# Mutating a nanobody against a bacterial M48 peptidase

The target is a bacterial peptidase of the M48 family of metalloproteases, or possibly one domain of it. The binding site is largely helical, bordered by loops. Every effect on binding described here, like every structure, is computed by a predictive model rather than measured.

Target sequence: MLRREKPRREFVNGQGFLYLGRSYRLRYVDGNGAAVSPKGRQGLALCLKNGYFELDEARKESARRHFVSWYTQKTEDKLRERIPRYDKRIGVKVEKFRVSSLGHRWASLSRNKVVNFNWRSVMAPIWVFDYILVHEMAHMIEKPHSRRFRQIISRVIPDYEEHVRWLSENGAELDL

Starting nanobody: EVQLVESGGGLVQAGGSLRLSCVASGIDIEGRLIAWYRQPPGNERDWVATIYGEFILYADSVKGRFTVSRDNAKNTLYLQMNSLEPEDTATYYCWDFMNLIWGQGTLVTVSS

The predicted pose of the binder on its target:
């Protein structure tokens, strides 16, 4: 059975987009730089402030690209934040990571030990992000079904019913 | 490359039972977060059940009628479906969270 095609997103004013398991609405703002914060982060055209994703209306036709860039940067930021929480417990050192589309995968481990993450991963709640991360870090030292591998993975999901149910109901649909 | 292959579907009378299988390759199912979904004809996919280690969660619509189990030696996940109702008619899929590829599924038809 072929995968069902999803309707293309239109990136309209008021549309909701996920970040860390919460939905924030898109709000177009009037253009010419005066409304852009002097602290516009890292050259990103899209920002999340006051509970809204904000984008200059003049950039509407490239909205998807700006969201991908924003999610890419936030995934990189989260990887830098979250890796130290687990590296000693797992016994690994993550030398390099990359963020990209990865097609249909959340993450992968390259032959040269680069941890690759899908930019979509930061749309999910932080415990889902951590689950993906710990899974890839454990692959650096353990076969997938070892006792230690299982112990590491299972401790990432501490409140099973609510969190596992969220993933069960929503995980397959995380995309733009 | 990861594959999950579903089987065991068929035609069954209401009140009957079937056992579905999901055979995995390219991963070990032990300790993985794996789910059963179903897609009724002409409808969206619905979550059925999820297994993660020793924890199993069921959708309210199937609690008490469906049971998930696994055989690690055969790398196979099972869905035992009892007291089947016409509303259980669907194509059933297993799904590994770390992968977004769905298999072909296995069709279950429950006749009244």
């Amino acid at each position: 059975m072929l995968r069902r095609e999803k309707p293309r997103r239109e990136f309209v004013n008021g549309q909701g987009f996920l970040y860390l398991g919460r939905s924030y609405r898109l709000r177009y703002v009037d253009g010419n730089g005066a409304a852009v914060s002097p602290k516009g982060r890292q050259g990103l055209a899209l920002c999340l402030k006051n509970g809204y994703f904000e984008l200059d209306e003049a950039r509407k036709e490239s909205a998807r690209r700006h969201f991908v860039s924003w999610y890419t940067q936030k995934t990189e930021d989260k990887l830098r934040e979250r890796i130290p929480r687990y590296d000693k417990r797992i016994g690994v050192k993550v030398e390099k990571f990359r963020v990209s589309s990865l097609g249909h995968r959340w993450a992968s481990l390259s032959r040269n030990k680069v941890v690759n993450f899908n930019w979509r991963s930061v749309m999910a709640p932080i415990w889902v992000f951590d689950y993906i991360l710990v899974h890839e870090m454990a692959h650096m030292i353990e076969k997938p079904h070892s006792r230690r591998f299982r112990q590491i993975i299972s401790r990432v999901i501490p409140d099973y019913e609510e969190h596992v149910r969220w993933l069960s109901e929503n995980g397959a649909e995380l995309d733009l | 490359e990861v594959q999950l292959v579903e089987s065991g579907g068929g035609l069954v009378q209401a009140g009957g039972s079937l056992r579905l299988s999901c055979v995995a390759s390219g991963i070990d199912i032990e300790g993985r977060l794996i789910a059963w979904y179903r897609q009724p004809p002409g409808n969206e996919r619905d979550w059925v059940a999820t297994i993660y280690g020793e924890f199993i969660l069921y959708a309210d619509s199937v609690k008490g009628r469906f049971t998930v189990s696994r055989d690690n030696a055969k790398n196979t996940l099972y869905l035992q479906m009892n007291s089947l109702e016409p509303e259980d008619t669907a194509t059933y899929y297993c799904w590994d969270f770390m992968n977004l590829i769905w298999g072909q599924g296995t069709l279950v038809t429950v006749s009244s």

Numbering runs sequentially along each chain, with no antibody scheme. Initially, the binder's CDR2 and neighbouring framework meet the target helix running from Y160 to A172, while CDR3 reaches target H104 and W106 in a loop and I132 and H135 in a helix. All mutations are in the binder, and each design is built on and compared with the running best, at first the starting nanobody.

## 1. E54D

The mutation E54D leaves predicted affinity essentially unchanged. Neither glutamate nor the shorter aspartate makes a lasting target contact from this CDR2 position, which may explain the indifference. The starting nanobody remains the running best.

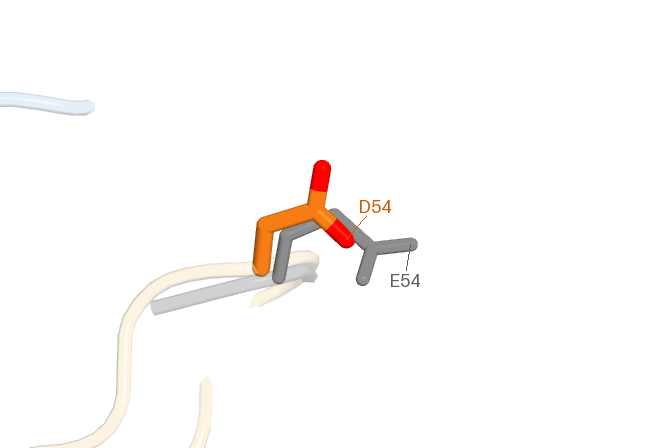
E54D, with the old side chain in gray and the new in orange; no target residue, otherwise blue, is near enough to be drawn. Throughout, dashed lines are the polar contacts of just the one model drawn; the text counts only contacts that most of the models share.

## 2. G53Y

G53Y is predicted to impair binding. The CDR2 glycine has no persistent target contact, and the tyrosine variant cannot be placed reliably. A large ring may crowd the target, or the loop may need glycine's backbone freedom. Glycine stays.

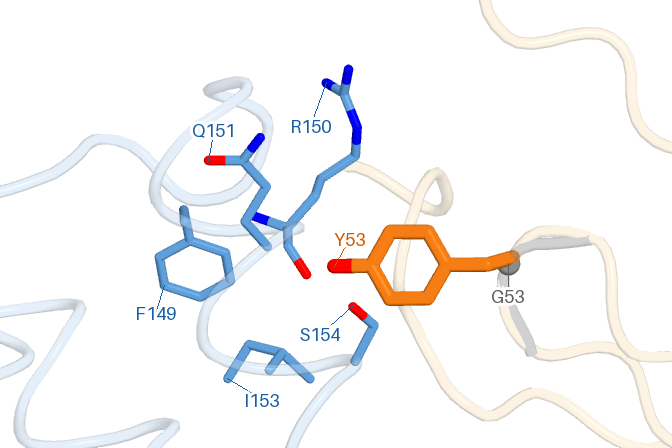
G53Y laid onto the earlier pose, near target F149, R150, I153 and S154.

## 3. Y52W and F97Y

With Y52W and F97Y, the modelled interface deteriorates sharply. Binder Y52, in CDR2, rests against target Y160. Binder F97, in CDR3, lies against target W106, I132 and L167 and hydrogen-bonds to W106 through its backbone. The variant has no dependable pose. Both mutations add bulk where space may be limited, but their effects cannot be separated, and neither is kept.

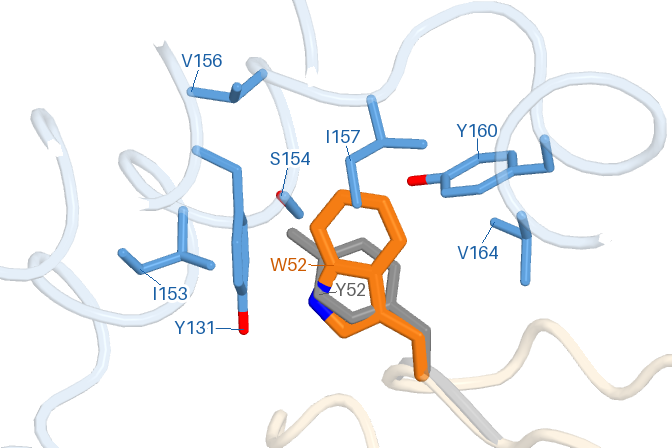
Y52W laid onto the earlier pose, among target Y131, I153, Y160 and V164.

## 4. T50D and F55N

Combining T50D and F55N in CDR2 greatly decreases predicted affinity. Binder T50 hydrogen-bonds to target S168, while F55 only grazes target Y160. After mutation, the binding geometry is uncertain. Enclosing a charged aspartate in the interface could be costly, as could losing the hydrophobic ring. Both are dropped.

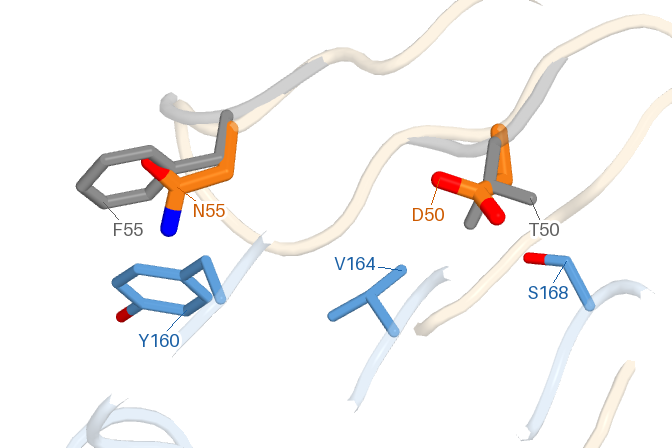
T50D and F55N laid onto the earlier pose, with target Y160, V164 and S168.

## 5. Y58D

Y58D comes out behind in the prediction. This CDR2 tyrosine merely brushes target R165, and with aspartate the model settles on no clear arrangement. So marginal a contact does not explain the loss. Tyrosine is retained.

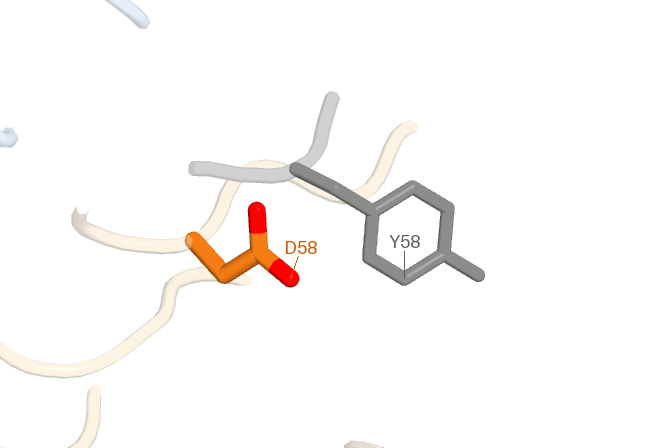
Y58D, with no target residue near enough to be drawn.

## 6. F55D and L57I

Computed binding goes down steeply with F55D and L57I. In CDR2, F55 skims target Y160 and L57 lies along target E161 and V164; the variant's placement is unreliable. Aspartate near the acidic E161 may be repelled, although isoleucine's different branching could also matter. The pair is discarded.

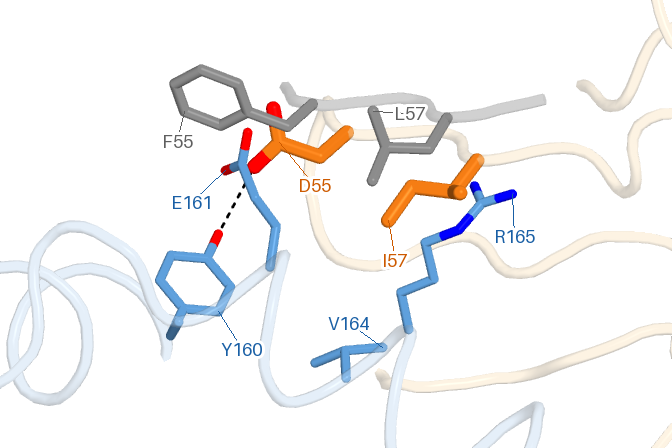
F55D and L57I beside target Y160, E161, V164 and R165.

## 7. T50Y

T50Y is predicted to impair binding severely. It replaces the threonine that hydrogen-bonds to target S168, and no credible pose results. Tyrosine also carries a hydroxyl, but on a much larger side chain. Together with design 4, this suggests that a small, neutral residue suits position 50, and threonine stays.

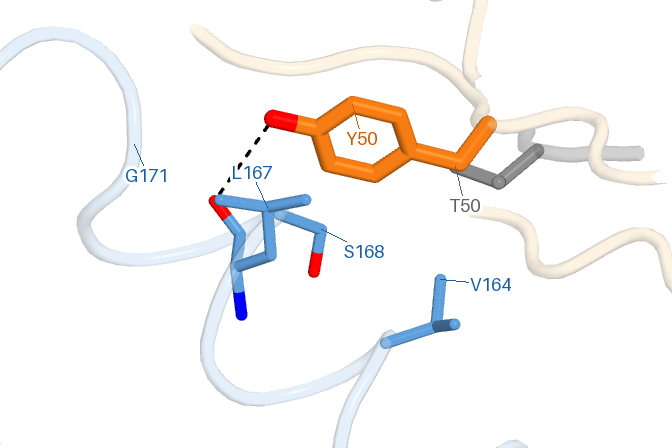
T50Y with target V164, L167, S168 and G171.

## 8. L33R and I101P

The design carrying L33R and I101P falls far behind in the prediction. L33, in CDR1, lightly touches target Y131, and I101, in CDR3, leans on target H104. The variant's contacts cannot be assigned with confidence. Arginine may introduce charge into hydrophobic surroundings, and proline may distort CDR3. Neither is carried forward.

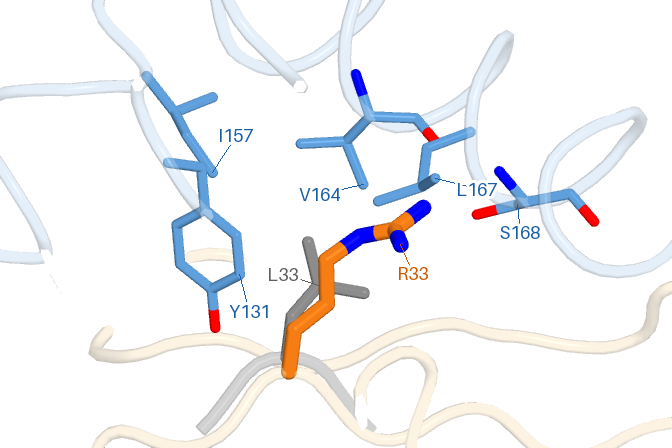
L33R laid onto the earlier pose, near target Y131, I157, V164 and L167.

## 9. M98S

M98S causes a large decrease in predicted affinity. The CDR3 methionine lies against target H135, whereas the serine variant has no well-defined pose. Serine probably lacks the reach and nonpolar surface to cover the histidine ring. Methionine is kept.

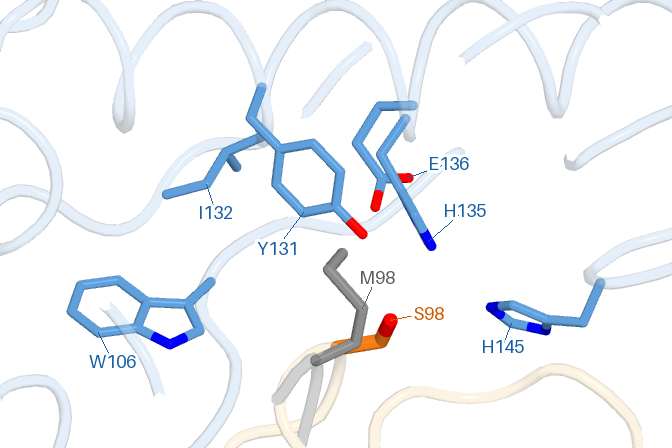
M98S with target W106, Y131, I132 and H135.

## 10. F97V

F97V is predicted to improve binding. Valine keeps the backbone hydrogen bond to target W106 and the contact with L167, but gives up phenylalanine's packing against W106 and I132. Elsewhere, binder Y52 gains a hydrogen bond to target Y131 and binder Y37 settles against target S168. Less favorably, binder I101 loosens from target H104, and binder E44 approaches the like-charged target E173. A smaller hydrophobic side chain may let the surrounding surfaces fit more closely. This design becomes the running best.

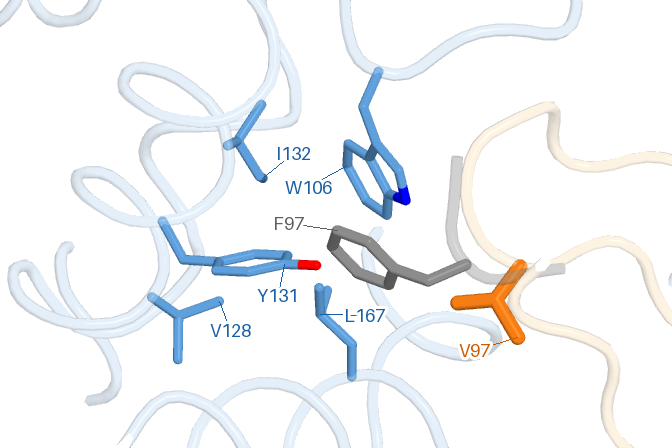
F97V among target W106, Y131, I132 and L167.

## 11. V97P and I101L

Under V97P and I101L, the modelled interface deteriorates greatly. Binder V97 contacts target L167 and bonds through its backbone to W106, while I101 now only brushes target H104. The variant cannot be positioned with confidence. Proline lacks an amide hydrogen and restricts the backbone, making it the likelier cause, though it is not tested alone. Both mutations are dropped.

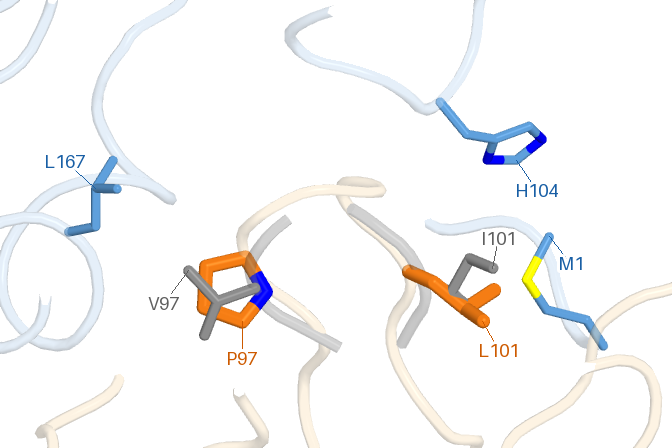
V97P and I101L with target M1, H104 and L167.

## 12. Y58F and V97D

Y58F with V97D sends computed binding far down. The first removes a hydroxyl from a residue that scarcely reaches target R165; the second puts a charge where valine meets target L167. No trustworthy pose emerges. Aspartate beside that leucine is plausibly unfavorable, but Y58F may contribute. The running best stands.

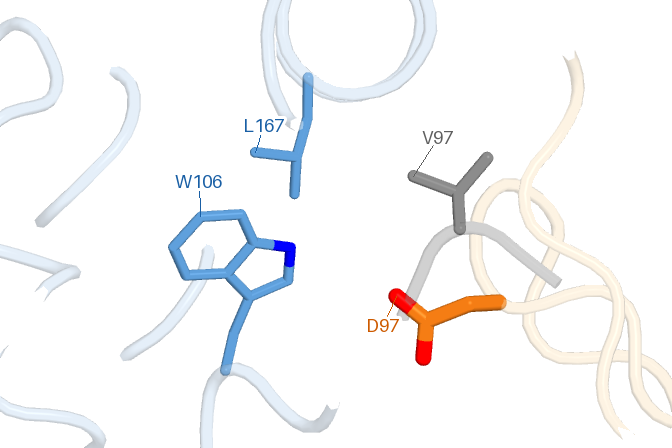
V97D beside target W106 and L167.

## 13. V97Y and M98S

Predicted affinity decreases sharply with V97Y and M98S. In the running best, V97 meets target L167, and M98 lies against target Y131 and H135, with a backbone-to-backbone hydrogen bond to W106. The variant's orientation is unresolved. Since M98S alone gives a large predicted loss in design 9, this result says little about tyrosine. Neither is adopted.

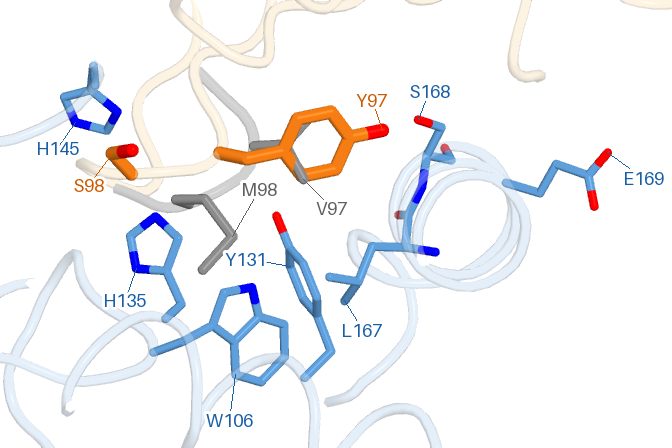
V97Y and M98S laid onto the earlier pose, with target W106, Y131, H135 and L167.

## 14. F55L

With F55L, computed binding goes up. Phenylalanine in the running best contacts target Y160 and E161; leucine contacts E161 and V164 instead. Framework W102 of the binder loses its contact with target R4. Leucine may fit this helix better while keeping the hydrophobic character that asparagine and aspartate lack in designs 4 and 6. F55L joins F97V in the running best.

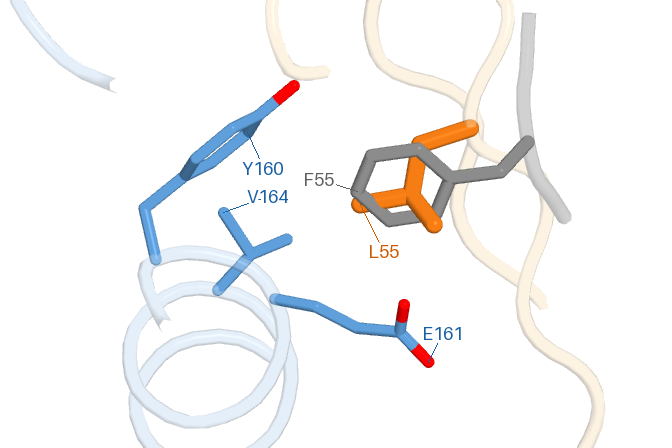
F55L against target Y160, E161 and V164.

## 15. L57S and L100Q

The modelled interface improves with L57S and L100Q. Binder L57 lies along target E161, V164 and R165, whereas serine hardly reaches R165. In CDR3, glutamine retains leucine's contacts with target H104 and W106 but not R105, and its side chain hydrogen-bonds to the H104 backbone, replacing a backbone-to-backbone bond.

Binder T50, W95 and V97 all gain packing against target S168, while L55 leaves V164 and V97 loses its bond to W106. The binder may be seating more snugly around S168, but neither mutation can be credited individually. Both enter the running best.

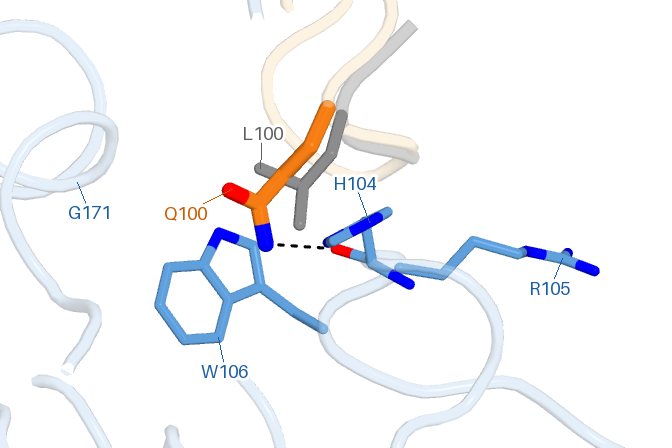
L100Q with target H104, R105, W106 and G171.

## 16. Q100K

Q100K is predicted to impair binding. Lysine abandons target H104 and W106 for A172 and D175, forming a salt bridge with the latter, and the pose shifts. Binder E30 gains a backbone hydrogen bond to target R105, and binder R32 meets target H104 but also nears the like-charged R105. Binder L33, Y37 and W47 lose interactions with target V164, E169 and S168, respectively. The salt bridge apparently cannot repay this disruption along the helix, and glutamine stays.

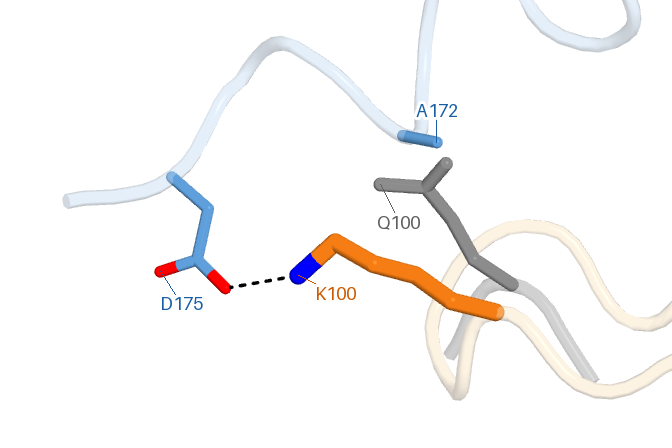
Q100K near target A172 and D175, with the old binder laid onto the new pose.

## The resulting interface

The best design overall is design 15, carrying F55L, L57S, F97V and L100Q. It comes out far ahead of the start in the prediction, with a confidently modelled interface.

Final nanobody: EVQLVESGGGLVQAGGSLRLSCVASGIDIEGRLIAWYRQPPGNERDWVATIYGELISYADSVKGRFTVSRDNAKNTLYLQMNSLEPEDTATYYCWDVMNQIWGQGTLVTVSS

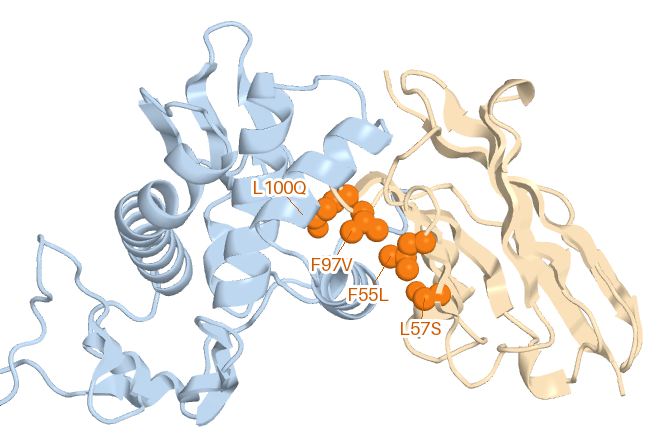
The final complex, with the target in pale blue, the binder in pale orange and the mutated side chains as orange spheres.

The predictions favor a close fit along the target helix around S168. The binder's aromatic Y37, W47 and W95 and its small, hydroxyl-bearing T50 gather there, with a compact hydrophobic valine at 97 against target L167 and S168. Further along, leucine is preferred to phenylalanine at binder position 55, beside target E161, and serine is accommodated at 57. Binder Y52 hydrogen-bonds to target Y131 and contacts R150, Y160 and V164. Binder E54 now forms a salt bridge with target R147, though its value in this design is untested.

In CDR3, the predictions favor a long nonpolar methionine at 98, against target W106, I132 and H135, and a neutral residue at 100, here glutamine, that holds target H104 and W106. They disfavor tyrosine at binder positions 50 and 53, aspartate at 58, serine at 98 and lysine at 100. Paired mutations also caution, less conclusively, against charge at 33, 50, 55 and 97, larger rings at 52 and 97, and proline in CDR3.